# Nanobody variants against Escherichia coli peptidyl-prolyl cis-trans isomerase C

The target is peptidyl-prolyl cis-trans isomerase C from Escherichia coli: AKTAAALHILVKEEKLALDLLEQIKNGADFGKLAKKHSICPSGKRGGDLGEFRQGQMVPAFDKVVFSCPVLEPTGPLHTQFGYHIIKVLYRN

The starting nanobody, numbered sequentially along its chain, is: QLQLVESGGGLVQAGGSMRLSCAASRNLIDFEMGWHRQAPGKQRELVAKIIGDVTTYADSVKGRFTISRDNTKNTVYLQMNSLKVEDTAVYYCAAERPPARLVYWGQGTQVTVSS

Co-folded model of the target and the binder:
């Protein structure tokens, strides 16, 4: 079965998303940045979305999660919610 | 499961005001909440959204409508001022958890604005 676990940051502006992604790639703590900046409720838990099945997320998000390199911060992805930064922890 | 029930709709004269309420069956703190509307023969459209403290409005209602929430009552509101005949529609409350695609909808409340 197709499942994944990921960390997530959602922000409204692309400039902020790009800045956060650069910080993460340079070693900043994903979870701390999620708590500080993410407007998604998961931000309170360091961006932790837990494990989810393929198809549970909006299509553009789902496509990235099941194609991007595991453990590699990826984004920004634009959806109806805003701009996403994603770090897939594992896929099954 | 999350159940949403809208109330507060009815008939109002153009230029008037109305407040819609959306009561939820559980705590809303983890949800993006929104109001959508559908006029006869039209597609449903976003009116307003709120997530945390961030609000977003359709251009057609900016300055006239205000979305708010009261987490102690598990309720979301839409204050509608300076109503126009074009605001006539069924108004629906919606809840979602980004980035999940599942959307919970209420059954809607009719708003009719007469000239």

Every structure and every effect on binding described here comes from computation, not from measurement.

## 1. Pro99Tyr

What happens when tyrosine replaces Pro99 in the binder's CDR3 loop?

Pro99Tyr scores far below the starting design, which remains the current lead. Proline nestles against the target's His8, Leu49, Met57 and Phe61, and its backbone hydrogen-bonds to that of Val58. The mutant cannot be placed reliably on the target, so a poor fit of the larger ring is only an inference.

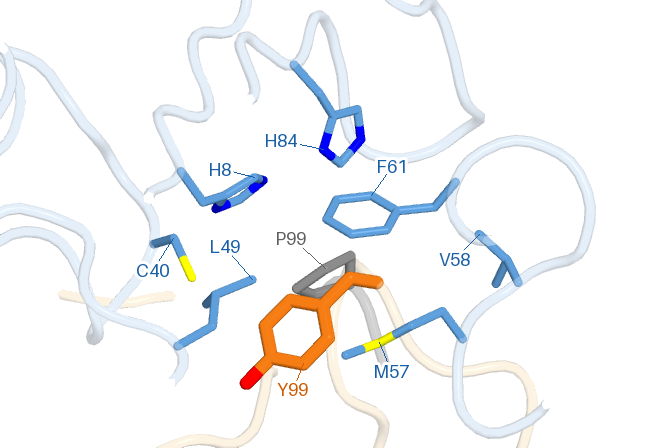
Pro99Tyr, with the old side chain in gray, the new one in orange and target residues including His8, Leu49, Met57 and Phe61 in blue. The close-ups each come from a single predicted structure, whose polar contacts are dashed; the text counts only contacts that most of the models share.

## 2. Glu96Gln

Does it matter whether CDR3 position 96 carries an acid or an amide?

Glu96Gln is predicted to be very helpful, and the mutant becomes the current lead. Both side chains lie against the target's Phe81, but glutamine adds a hydrogen bond to neighboring Gln80. The binder's Pro99 also gains contact with Phe81. An amide can donate hydrogen bonds and is easier to bury than a charge, which probably suits this target loop.

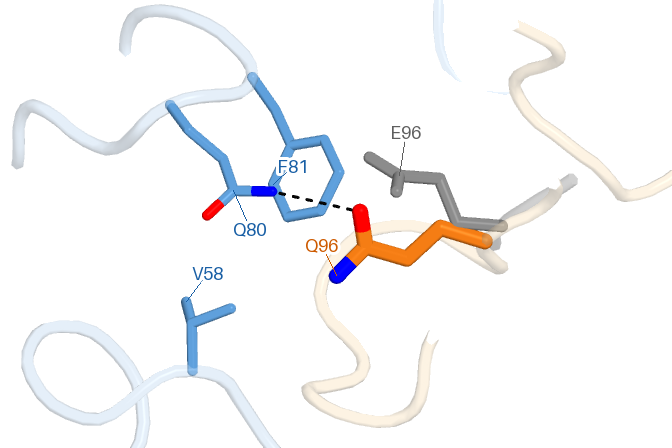
Glu96Gln beside the target's Val58, Gln80 and Phe81.

## 3. Phe31Tyr

What does adding a hydroxyl to Phe31 in CDR1 do?

Phe31Tyr is predicted to be harmless but brings no gain, so it is not kept. Either ring only grazes the target's Pro41. Elsewhere, binder Arg97 comes near the like-charged target Arg45, and binder Pro99 loses contact with target Phe81, with little net effect.

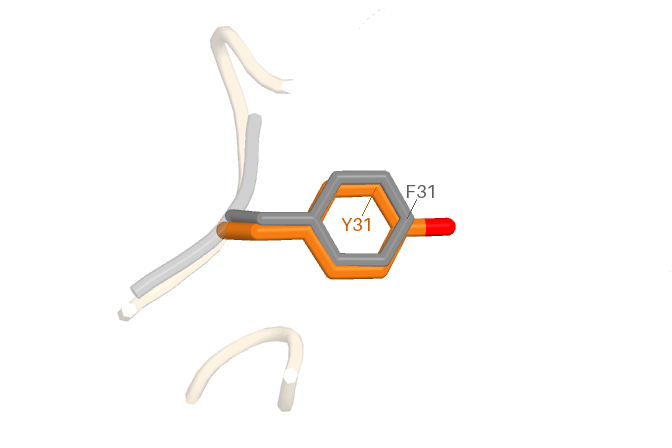
Phe31Tyr, with no target residue near enough to be drawn.

## 4. Gln96Ile

How does a hydrophobic side chain fare at binder position 96?

Gln96Ile scores below the current lead, and glutamine stays. Isoleucine still rests against the target's Phe81 but cannot make the hydrogen bond to Gln80. Binder Thr56 also loses its bond to target Lys12. This suggests that glutamine offers more than the absence of a charge, and that its polar tip matters too.

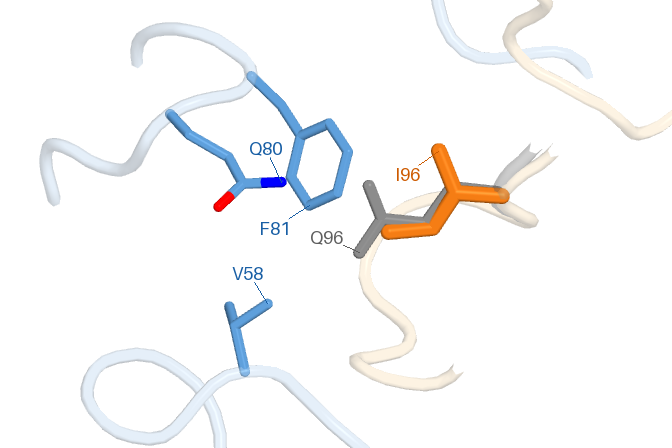
Gln96Ile with the target's Val58, Gln80 and Phe81.

## 5. Thr56Asp

What follows from placing an acid at position 56 in CDR2?

Thr56Asp scores slightly above the current lead and is carried forward. Threonine hydrogen-bonds to the target's Lys12, whereas aspartate only brushes it, so direct contacts do not explain the gain. A loose attraction between opposite charges is one possible reason.

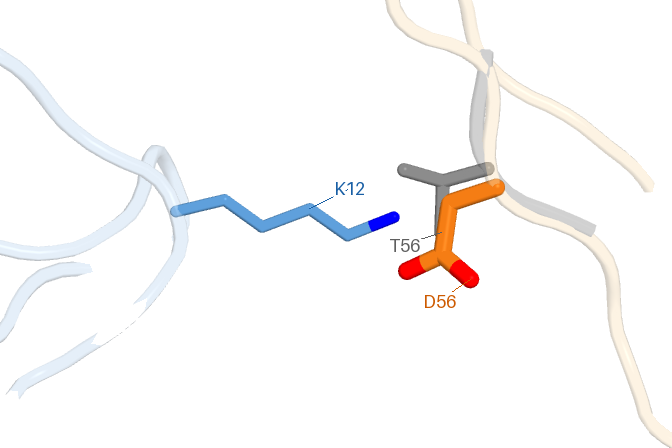
Thr56Asp near the target's Lys12.

## 6. Ile51Leu

Does the branching of the side chain matter at CDR2 position 51?

Ile51Leu scores about level with the current lead, which is retained. Isoleucine touches the target's Ile39 and Pro41, while leucine keeps only Ile39. Contacts around target Lys12 also rearrange. This hydrophobic patch appears to accept either isomer.

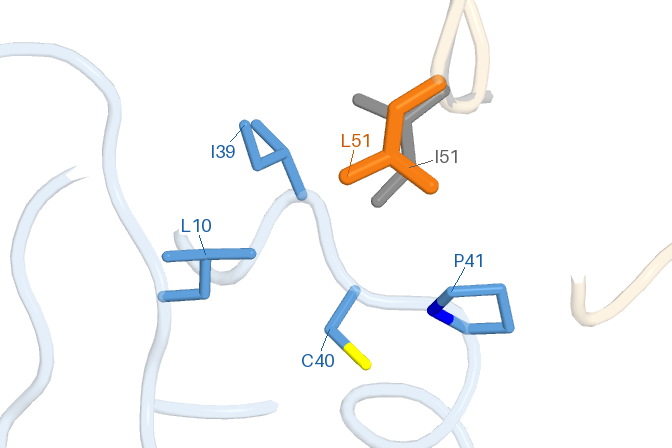
Ile51Leu among the target's Leu10, Ile39, Cys40 and Pro41.

## 7. Arg101Pro

What is the effect of proline at position 101 in CDR3?

Arg101Pro is predicted to be very harmful and is dropped. Arginine contacts the target's Met57 and makes a main-chain hydrogen bond with the backbone of Gln56. Proline touches Met57 and Val58, but that bond is gone, probably because proline has no backbone NH to donate. Among other shifts, a new salt bridge from binder Asp30 to target Lys44 does not make up the difference.

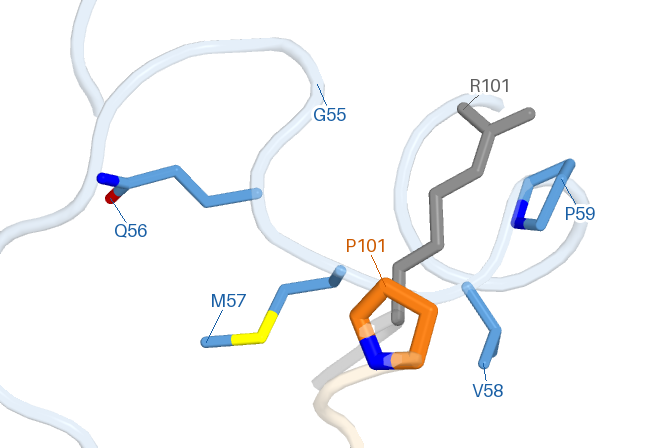
Arg101Pro alongside the target stretch from Gly55 to Pro59.

## 8. Ala100Trp

How does the design respond when Ala100 in CDR3 grows into tryptophan?

Ala100Trp scores below the current lead and is set aside. Alanine only skims the target's Gln56, Met57, Val58 and Phe81, while tryptophan presses against Leu49, Gln56 and Met57. However, binder Pro99 loses target Phe81, and binder Thr55 loses its backbone hydrogen bond to target Lys12. The bulky ring may make its contacts at the expense of how the rest of the binder sits.

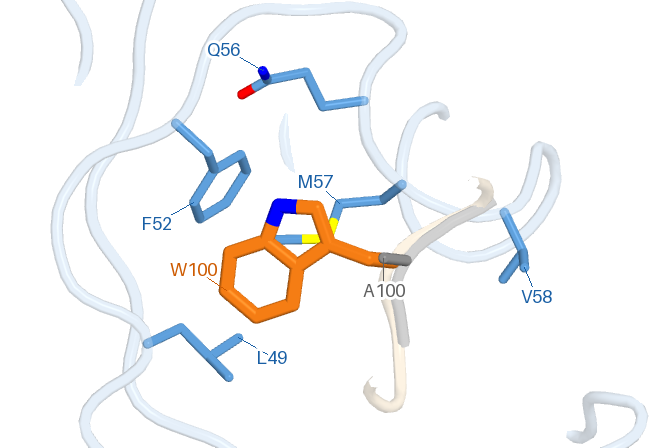
Ala100Trp with the target's Leu49, Phe52, Gln56, Met57 and Val58.

## 9. Pro99His

What does histidine do in place of the binder's Pro99?

Pro99His is predicted to be very harmful, so proline stays. Histidine preserves the backbone bond with the target's Val58 and the contacts with Leu49, Met57 and Phe61, but loses His8 and Phe81. Binder Arg101 also parts from target Met57. A polar aromatic ring seems a poor substitute for compact proline in this largely hydrophobic pocket.

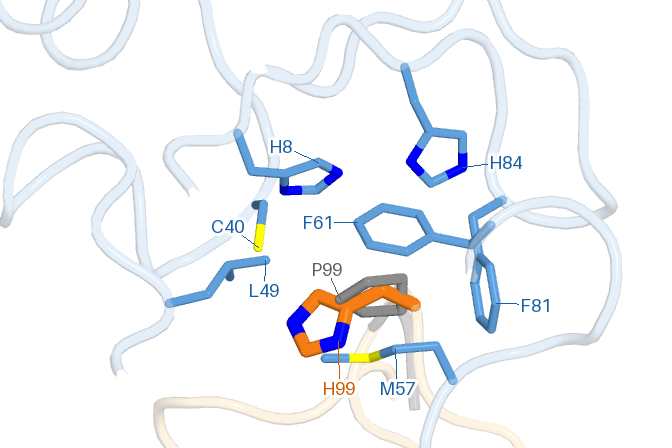
Pro99His amid target residues including His8, Leu49, Met57, Phe61 and Phe81.

## 10. Ala100Phe

How does phenylalanine compare with alanine at binder position 100?

Ala100Phe is predicted to be harmful and is not kept. The ring turns light touches on the target's Gln56 and Met57 into closer packing. As with tryptophan, though, binder Pro99 loses target Phe81 and binder Thr55 loses its bond to target Lys12. The repeated pattern suggests that a rigid aromatic group here shifts the binder unfavorably.

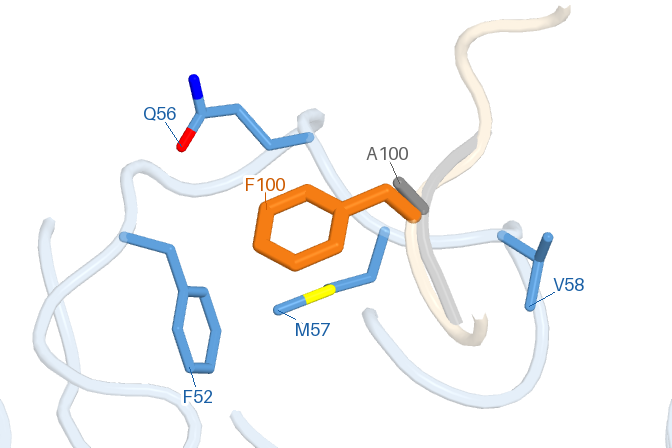
Ala100Phe beside the target's Phe52, Gln56, Met57 and Val58.

## 11. Thr55Leu

What comes of exchanging Thr55 in CDR2 for leucine?

Thr55Leu is predicted to be harmless, with no advantage, and the current lead stands. The backbone hydrogen bond to the target's Lys12 fades to a glancing contact, while binder Val54 gains contact with that lysine and binder Asp30 with target Pro41. The bond appears dispensable, so its loss alone probably does not explain the results for the aromatic replacements at position 100.

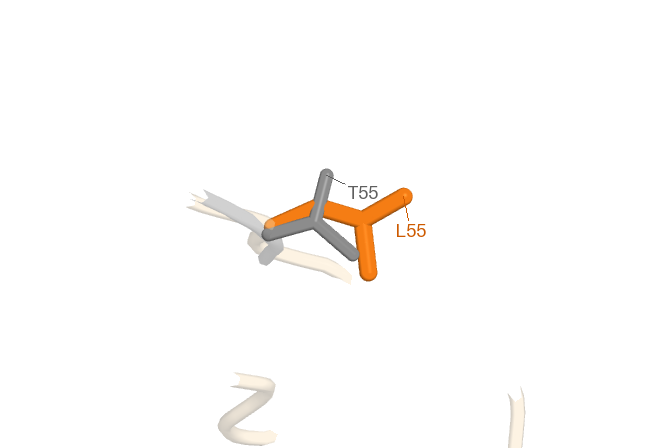
Thr55Leu, with no target residue close enough to appear.

## 12. Ala100Ser

Does a small polar side chain at binder position 100 change anything?

Ala100Ser scores about the same as the current lead and is not adopted. In place of alanine's faint contacts, serine forms a hydrogen bond to the backbone of the target's Gln56. That bond may only repay the cost of taking the hydroxyl out of water.

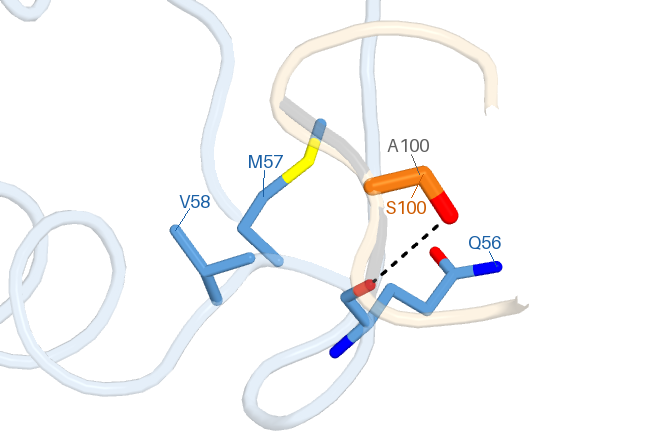
Ala100Ser next to the target's Gln56, Met57 and Val58.

## 13. Asp56Trp

What if a large aromatic residue occupies CDR2 position 56?

Asp56Trp scores below the current lead, so aspartate remains. Aspartate lies just within reach of the target's Lys12, whereas tryptophan finds no stable partner on the target. The replacement plausibly gives up a mild charge attraction and leaves a large ring with nothing to bury against.

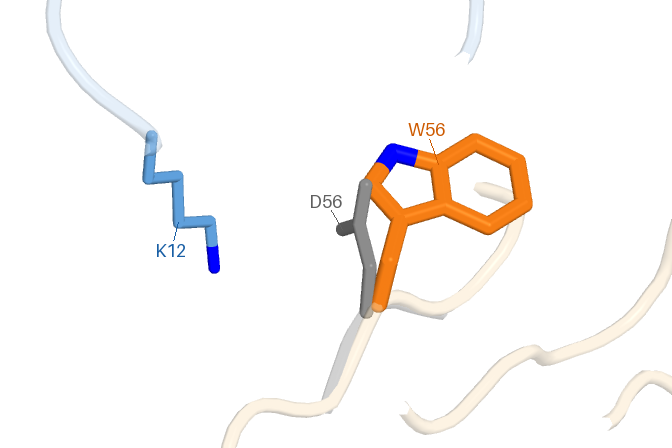
Asp56Trp and the target's Lys12.

## 14. Ala100Arg

How does a long, positively charged side chain fare at binder position 100?

Ala100Arg is predicted to be helpful, and this mutant becomes the current lead. Where alanine makes only light contact, arginine lies along the target's Met57 and hydrogen-bonds to the backbone of Leu49. Binder Pro99 keeps its contact with target Phe81. Flexibility probably lets arginine reach a partner too distant for serine without the disturbance seen with the aromatic rings.

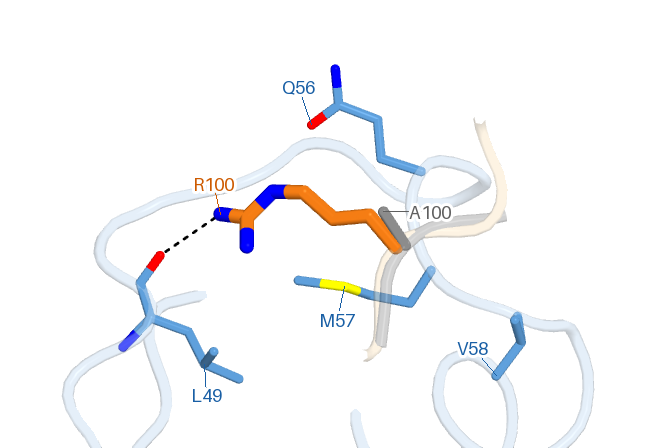
Ala100Arg with the target's Leu49, Gln56, Met57 and Val58.

## 15. Pro99Tyr

With Asp56, Gln96 and Arg100 now in the binder, what does tyrosine do at position 99?

Pro99Tyr scores far below the current lead and is again discarded. Tyrosine keeps the backbone bond with the target's Val58 and contacts Cys40, Leu49, Met57 and Phe61, but lacks proline's contacts with His8 and Phe81. Binder Gln96 also loses its hydrogen bond to target Gln80. The pocket seems to admit the larger ring only by rearranging the surrounding interface.

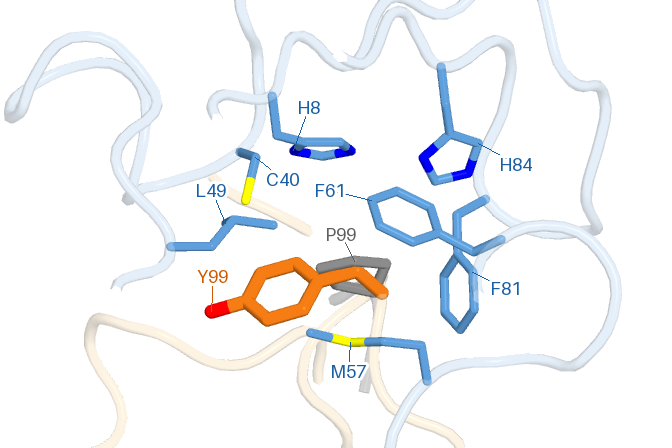
Pro99Tyr among target residues including His8, Cys40, Leu49, Met57, Phe61 and Phe81.

## 16. Pro99Leu

How does an aliphatic side chain compare with proline at binder position 99?

Pro99Leu is predicted to be very harmful, and the current lead is unchanged. Proline fills the pocket lined by the target's His8, Leu49, Met57, Phe61 and Phe81, but the leucine mutant yields no dependable bound structure to compare. Taken with tyrosine and histidine, it suggests that proline's shape and backbone constraint matter beyond simple hydrophobicity.

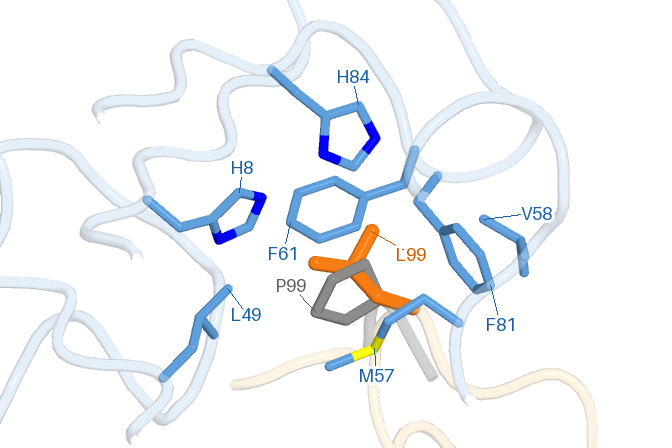
Pro99Leu with target residues including His8, Leu49, Met57, Val58, Phe61 and Phe81.

## 17. Arg101Trp

What happens when tryptophan takes the place of the binder's Arg101?

Arg101Trp scores below the current lead and is not carried forward. The backbone bond with the target's Gln56 survives, but packing moves from Gln56, Met57 and Val58 to Val58 and Pro59. Binder Arg100 loses its bond to target Leu49, and binder Pro99 loses target Phe81. The side chain at 101 may therefore help to position its neighbors.

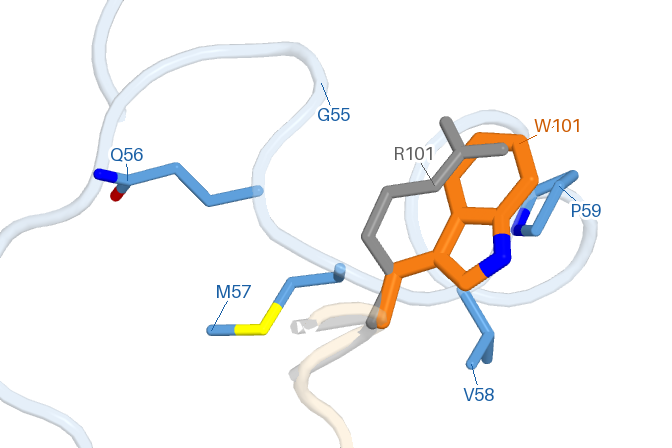
Arg101Trp against target residues Gly55 through Pro59.

## 18. Arg101Pro

How does proline fare at binder position 101 now that arginine precedes it?

Arg101Pro is again predicted to be very harmful, and Arg101 stays. Proline retains contact with the target's Met57 and Val58 but loses the backbone bond with Gln56, and binder Arg100 no longer bonds to target Leu49. Tryptophan keeps the Gln56 bond and costs less, which supports an important role for this main-chain pairing.

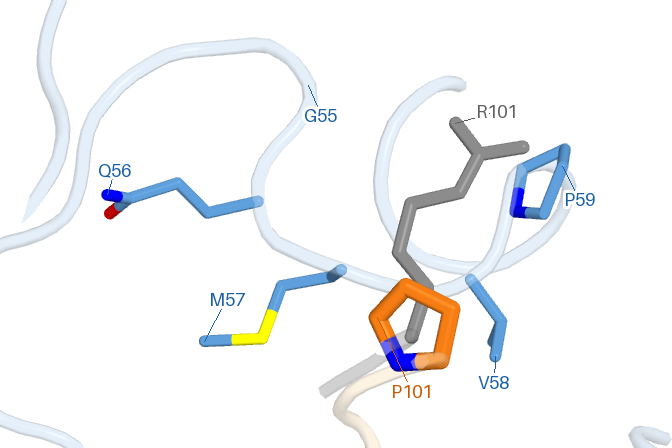
Arg101Pro beside the target's Gly55, Gln56, Met57, Val58 and Pro59.

## 19. Arg97Ser

What is the effect of shortening Arg97 in CDR3 to serine?

Arg97Ser is predicted to be harmful and is not kept. Neither residue has a lasting contact with the target, so direct interactions do not explain the result. Changes elsewhere, including the parting of binder Pro99 from target Phe81 and of binder Val54 from target Ile39, hint at an indirect effect on loop shape or placement.

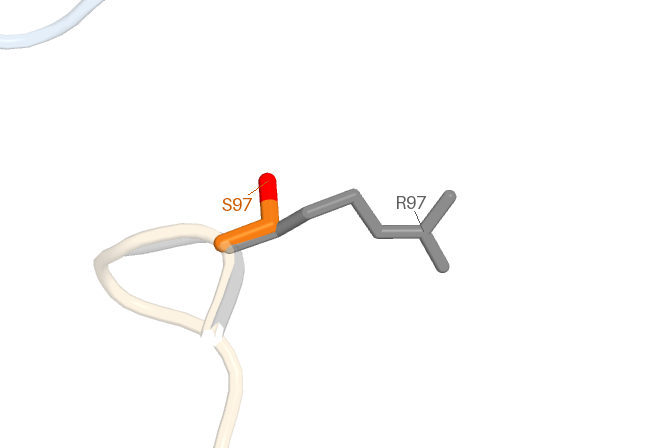
Arg97Ser, with no target residue within drawing range.

## The best design and what the target favors

The best design carries Thr56Asp+Glu96Gln+Ala100Arg, scores far above the start and has a confidently predicted interface: QLQLVESGGGLVQAGGSMRLSCAASRNLIDFEMGWHRQAPGKQRELVAKIIGDVTDYADSVKGRFTISRDNTKNTVYLQMNSLKVEDTAVYYCAAQRPPRRLVYWGQGTQVTVSS

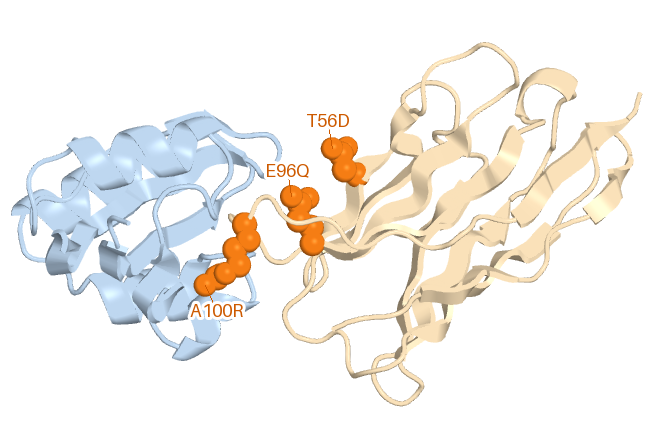
The whole final complex, with the target in pale blue, the binder in pale orange and the side chains of Thr56Asp+Glu96Gln+Ala100Arg as orange spheres.

The predictions favor an interface carried by CDR3 and centered on Pro99, which fills the pocket formed by the target's His8, Leu49, Met57, Phe61 and Phe81 and pairs with the backbone of Val58. At binder position 96 they favor a neutral amide that can lie on target Phe81 and bond to Gln80. Position 100 does best with long, flexible arginine, which reaches the backbone of target Leu49. Position 101 is best served by a free backbone NH for target Gln56 and an arginine side chain lying along the target's Gln56 to Val58. Binder Arg97 is worth keeping despite having no steady contact.

CDR1 and CDR2 appear more tolerant. Either isoleucine or leucine at binder position 51 can cover target Ile39, and aspartate at 56 is slightly preferred near target Lys12. The replacements tried at 31 and 55 make little difference.

Above all, the predictions argue against replacing Pro99 or putting proline at 101. They also disfavor glutamate or isoleucine at 96, serine at 97, and bulky aromatic side chains at 56, 100 or 101, even where a ring adds contacts of its own.